A methionine in a strand of the sporulation protein YqfC, from Cellulosilyticum, marked the target site: both CDR2 and CDR3 of the starting nanobody reached it. All structures and binding outcomes described here came from computation, and none was measured.

Target sequence: MIKPNKKNKLAKINLREQVAKGLDIPTEVMSNVPVIKLSGNKEISIENFISLVEYTPQKVRLNTRCGLLIIDGVALEAKSMTAERMLIKGTILQVAFAI

Starting nanobody: QVQLVESGGGLVQAGDSLRLSCAASGRTDSILAAGWFRQALGKEREFVAVIYLFIDRTYYTDSVKGRFTISRDNAKNTVYLQMNSLKPEDTAVYYCARAERVNAKYGFTVEGMDYWGQGTQVTVSS

Residues were numbered sequentially along each chain, without an antibody scheme. The target methionine, M81, met binder F54 and V102, and its backbone was hydrogen-bonded to binder R57. CDR3 lay along another target strand, pairing the backbones of its V102 and A104 with those of target L52 and I50. Each mutant was made from the current lead, initially this nanobody, and compared with it.

The first mutant combined I55M, R101N, K105L and E111S. I55 had rested on target A78 and S80, R101 on target S51 and V53, and K105 had formed a salt bridge with target E84; E111 had no steady partner. Predicted affinity was much lower. The mutant could not be placed reliably on the target, and no single edit could be blamed.

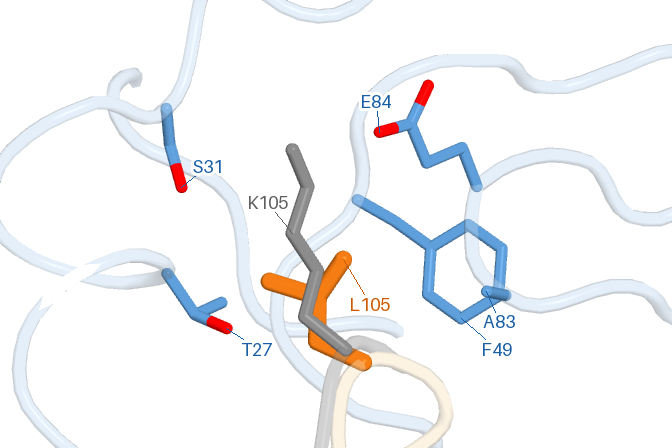
K105L laid onto the earlier pose, with the old side chain gray, the new one orange, and target residues including A83 and E84 blue. In every panel, a dashed line is a polar contact in that particular model; a bond that most other predictions lack is treated as absent in the text.

R101A and A104M removed the arginine lying against target S51 and V53 and enlarged the alanine that touched target F49 and bonded to I50. The pair gave lower predicted affinity. With no dependable model of the complex, lost packing and added bulk were both possible causes.

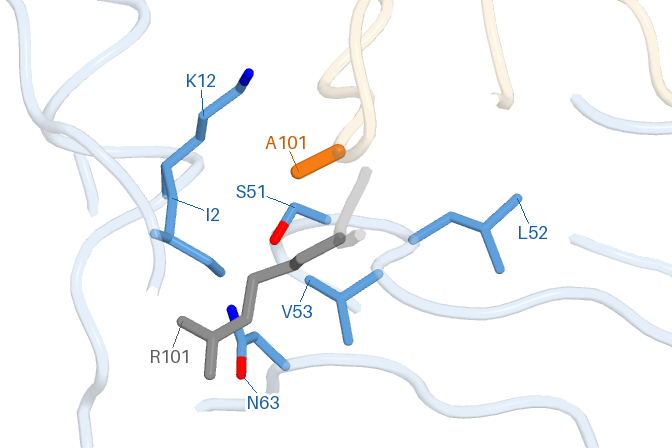
R101A near target S51, V53 and N63.

R101L came with V102D, changing the side chain over target S51 and V53 and the valine that paired with target L52 and touched M81. Predicted affinity fell sharply, and the binding geometry was unresolved. Burying a charge beside a methionine could have been costly, though the aspartate was not tested alone.

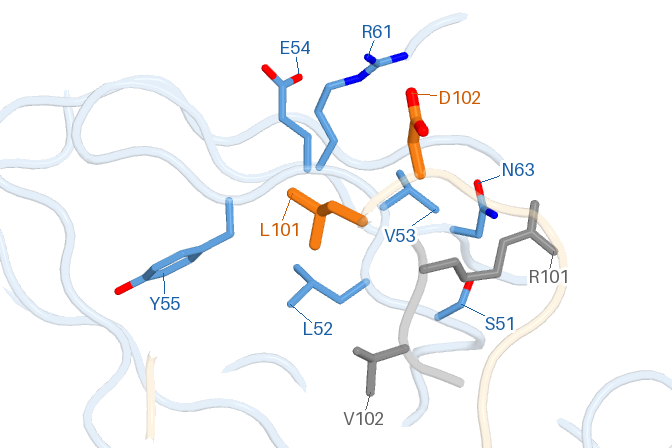
R101L and V102D laid onto the earlier pose, by target S51, L52 and V53.

D29S and S30G in CDR1 were joined by K105L and Y106G in CDR3. Neither CDR1 residue had a consistent contact, while K105 had paired with target E84 and Y106 had grazed target E28. This mutant had lower predicted affinity and no trustworthy placement. Loss of the salt bridge or extra flexibility from the glycines may have contributed.

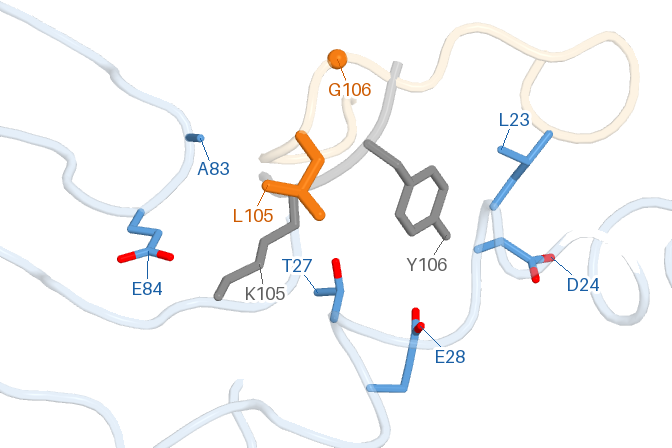
K105L and Y106G laid onto the earlier pose, near target E28 and E84.

The next mutant carried F54S, N103E, K105N and Y115A. F54 had sat among target L52, Y55, A78 and M81, N103 had brushed target I50 and S51, and K105 had held the salt bridge; Y115 had no regular contact. Predicted affinity came out far lower, with no clear binding arrangement. Taking an aromatic ring from a hydrophobic patch was a plausible cause, but inseparable from the other edits.

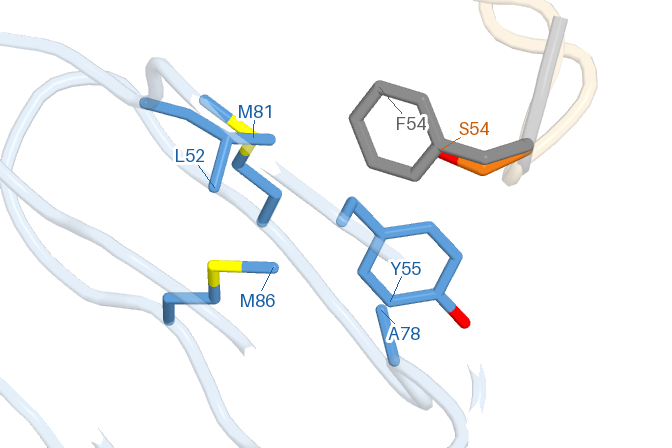
F54S laid onto the earlier pose, among target L52, Y55, A78 and M81.

Y106R alone replaced the CDR3 tyrosine that had skimmed target E28. Predicted affinity was higher, and this mutant became the current lead. The nanobody shifted, and the arginine only just reached target T27. A positive charge may have suited the nearby acidic target residues D24 and E28, but the contacts did not explain the gain.

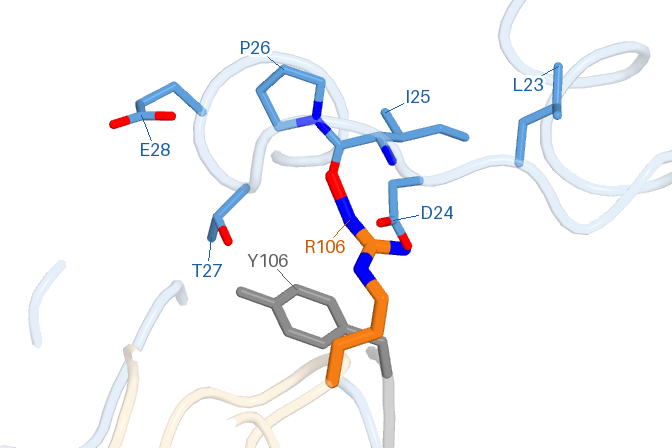
Y106R beside target D24, T27 and E28.

A104M was then made by itself, at the alanine that met target F49 and shared a backbone hydrogen bond with I50. It lowered predicted affinity. The methionine lost both contacts and lay against target M81, T82 and A83, while binder I55 traded target A78 for M81. The larger side chain seemed unable to fit without disturbing its neighbours.

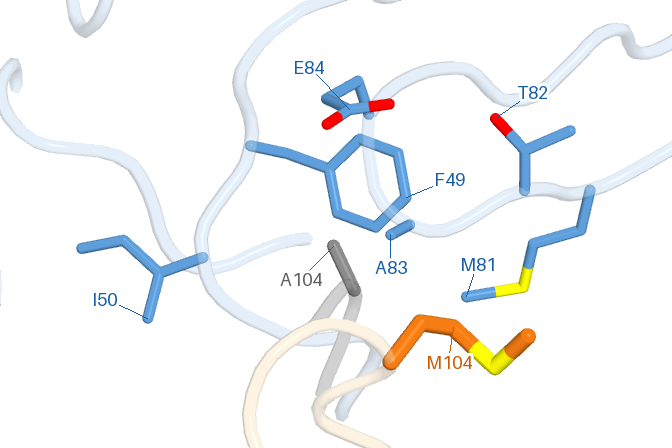
A104M with target F49, I50, M81, T82 and A83.

K105R kept the positive charge of the lysine that bridged to target E84. Predicted affinity was essentially unchanged, and the edit was not kept. The arginine made only glancing contact with target E28 and A83, suggesting that the salt bridge was dispensable.

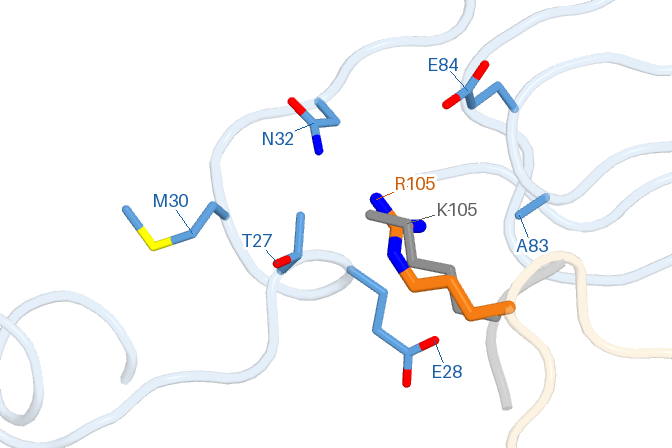
K105R near target E28, A83 and E84.

I55L, R101I, N103Y and K105R were made together. On the target, I55 had touched A78 and S80, R101 had covered S51 and V53, N103 had lightly met I50 and S51, and K105 had paired with E84. Predicted affinity rose, and all four edits joined Y106R in the current lead. In the shifted complex, L55 added target M81, I101 kept only target V53, Y103 leaned on target S51, and R105 lacked the salt bridge. Better hydrophobic and aromatic packing may have helped, though no edit could be credited individually.

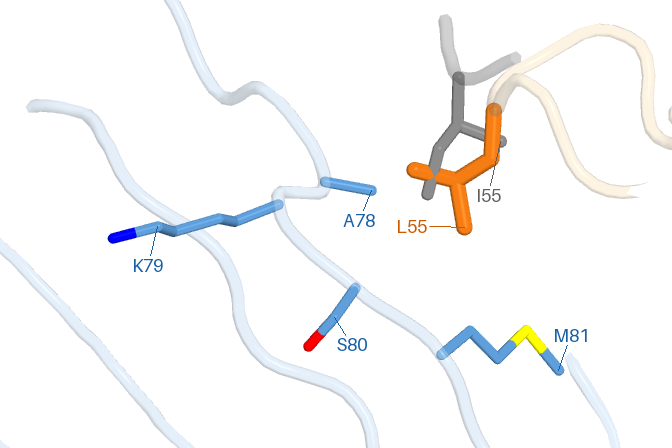
I55L against target A78, S80 and M81.

G112Y put a large ring in place of a CDR3 glycine with no stable target contact. The result was much lower predicted affinity. The nanobody moved, and the tyrosine scarcely reached target Q18. The contacts offered little explanation; the loop may have needed glycine's small size or backbone freedom.

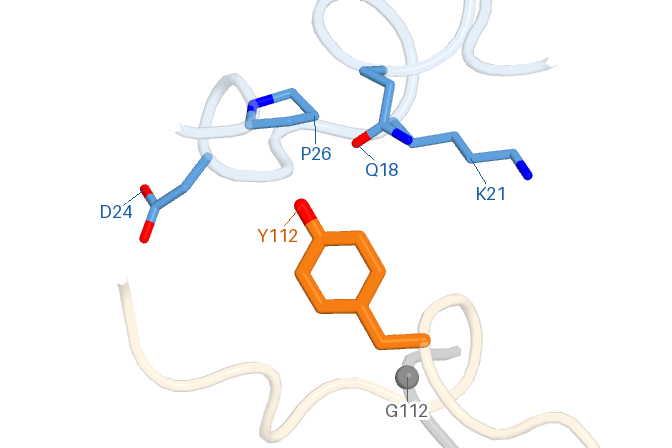
G112Y near target Q18 and K21.

A104M was paired with M113Y, changing the alanine at target F49 and I50 and a methionine without a steady target partner. Predicted affinity dropped steeply. In an altered pose, M104 touched target F49, M81 and A83 but lost the bond to I50. Binder Y103 gained target I50, while binder L32 left target V53 and binder V102 left target M81. The added bulk probably distorted how CDR3 sat.

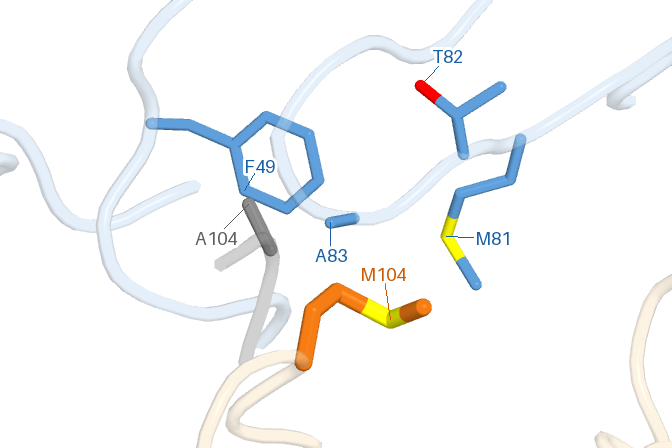
A104M by target F49, M81 and A83, with the old binder laid onto the new pose.

A104M was also tried alone on this lead, where the alanine still contacted target F49 and I50. Predicted affinity was lower, though by less than with M113Y, implying that the tyrosine had added a cost. Despite a shift, M104 kept both contacts and reached target M81 and A83. Binder Y52 gained target M81 as binder V102 lost it, which suggested crowding.

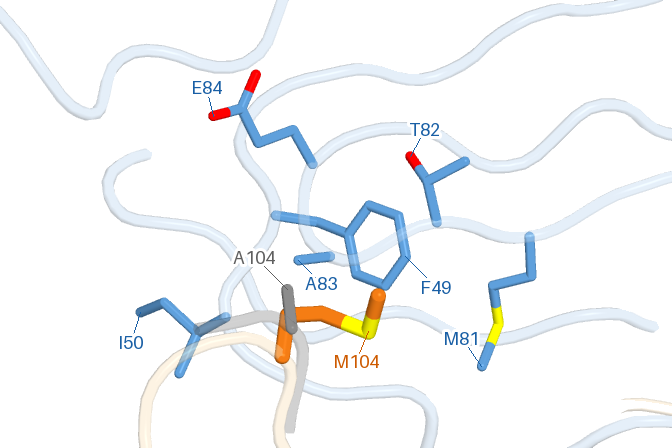
A104M among target F49, I50, M81 and A83.

R57K accompanied A104M next, replacing the arginine bonded to the target M81 backbone along with the alanine at target F49 and I50. Again predicted affinity was lower. The nanobody shifted, K57 lost the hydrogen bond, and binder V102 came off target M81. M104 kept its backbone bond and touched target F49, I50, M81 and A83. Because A104M alone had behaved similarly, the lysine's effect remained unclear.

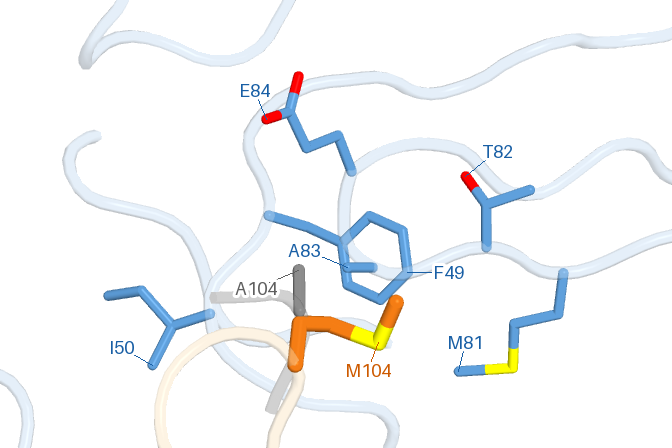
A104M surrounded by target F49, I50, M81 and A83.

L55D introduced a charge where the CDR2 leucine had covered target A78, S80 and M81. This made predicted affinity far lower. In the repositioned complex, the aspartate hydrogen-bonded to the target M81 backbone, but the packing was gone. That bond apparently could not repay the lost nonpolar contact and the cost of stripping water from a carboxylate.

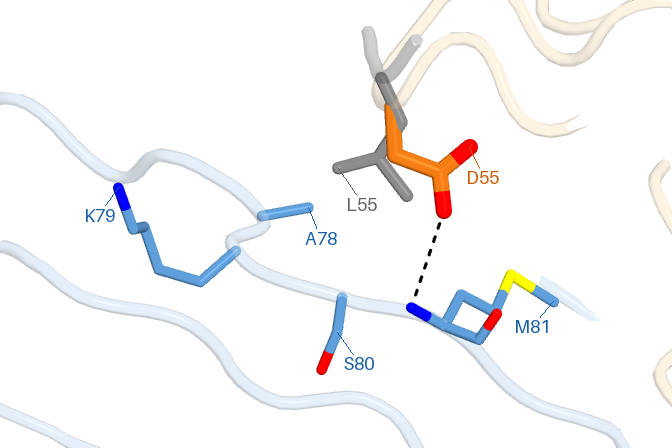
L55D beside target A78, S80 and M81.

L32I swapped the CDR1 leucine resting on target L52 and V53 for its isomer. Predicted affinity was much lower, and no reliable complex emerged. Since both side chains are hydrophobic, shape was the likely issue: isoleucine branches closer to the backbone and may have fitted the loop or the target poorly.

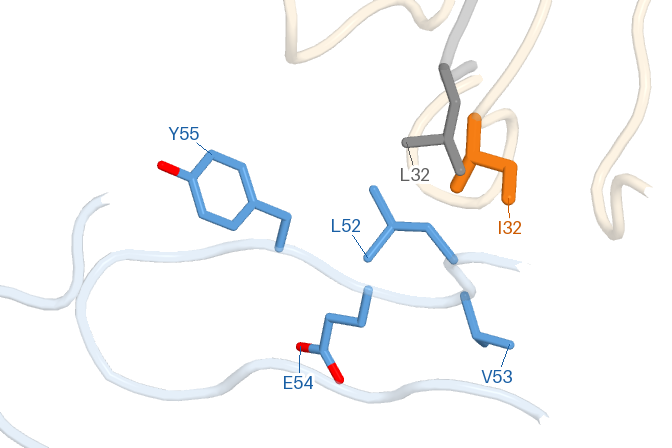
L32I next to target L52 and V53.

E100K and I101E reversed the charge of a residue that had grazed target L52 and V53 and put an acid in place of the isoleucine on V53. Higher predicted affinity made this mutant the current lead. As the pose adjusted, E101 hydrogen-bonded to target S51 and N63 while lying against S51 and V53. Binder Y52, L55 and Y103 gained target M81, K79 and I50, respectively. Glutamate seemed suited to this mixed surface, with its carbon stem on the valine and its tip among polar groups. K100 stayed marginal, and its contribution was not isolated.

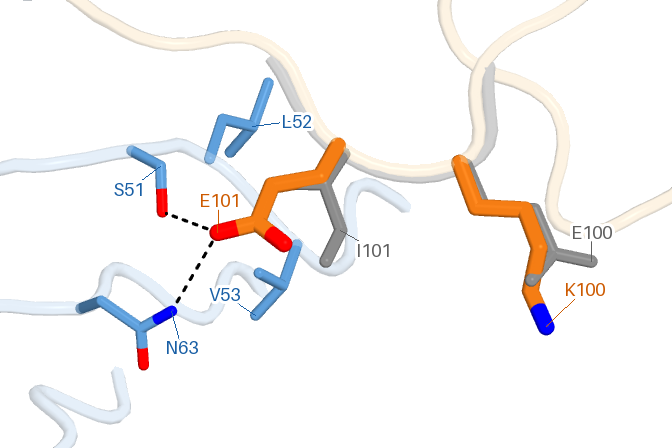
I101E and E100K by target S51, V53 and N63, with the old binder laid onto the new pose.

E101I and Y103N restored earlier residues in place of the glutamate bonded to target S51 and N63 and the tyrosine over target I50 and S51. Predicted affinity fell far below that of the current lead. After a shift, I101 touched only target V53 and N103 only target S51. Losing the hydrogen bonds and the ring probably both mattered.

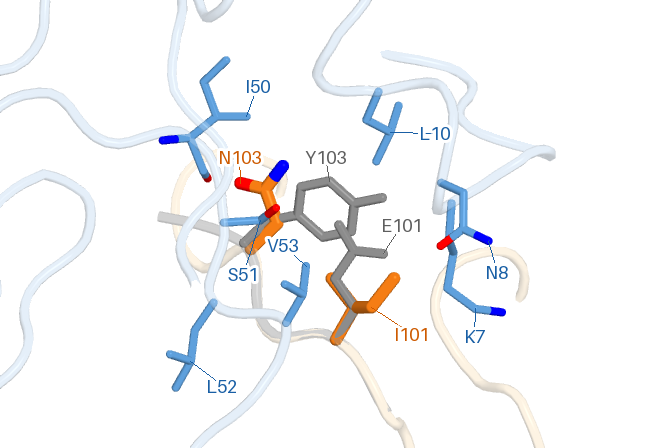
E101I and Y103N by target I50, S51 and V53, with the old binder laid onto the new pose.

Y103N alone removed the ring from target I50 and S51. Predicted affinity was lower. The nanobody moved, N103 retained only target S51, and binder A104 lost both target F49 and its bond to I50. The tyrosine appeared to steady this stretch of CDR3, and the larger drop when E101I was included supported a separate role for the glutamate.

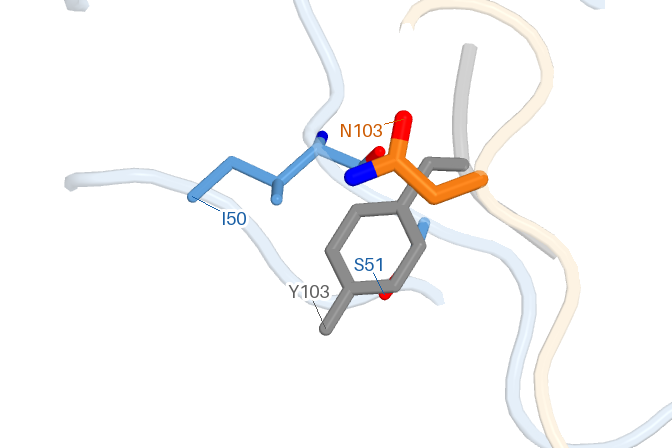
Y103N against target I50 and S51.

The best design overall was the lead produced by E100K and I101E. It differed from the start by I55L, E100K, R101E, N103Y, K105R and Y106R. Its predicted affinity was far higher than the starting nanobody's, and its interface was modelled with moderate confidence.

Final nanobody: QVQLVESGGGLVQAGDSLRLSCAASGRTDSILAAGWFRQALGKEREFVAVIYLFLDRTYYTDSVKGRFTISRDNAKNTVYLQMNSLKPEDTAVYYCARAKEVYARRGFTVEGMDYWGQGTQVTVSS

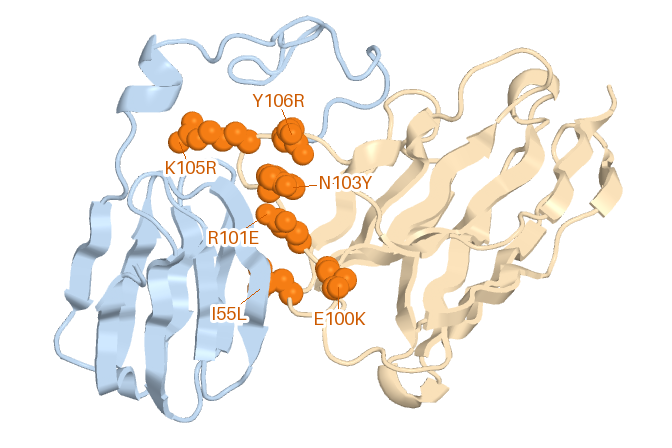
The final complex, with the target pale blue, the binder pale orange and side chains that differ from the start as orange spheres.

The predictions favored a binder that covered the target's hydrophobic surface around L52, V53, Y55 and M81, using leucine at binder positions 32 and 55 and phenylalanine at 54, with R57 bonding to the target M81 backbone. Along the target strand from I50 to V53, they favored backbone pairing through binder V102 and a small A104, a glutamate at 101 reaching target S51 and N63, and a tyrosine at 103 over target I50 and S51. At the binder's rim, arginine was preferred to tyrosine at 106, while lysine and arginine served about equally at 105. The predictions disfavored bulk at binder 104 or 112, aspartate at 55 and even isoleucine at 32. Serine at 54, aspartate at 102 and tyrosine at 113 also looked worth avoiding, although that evidence came only from combined edits.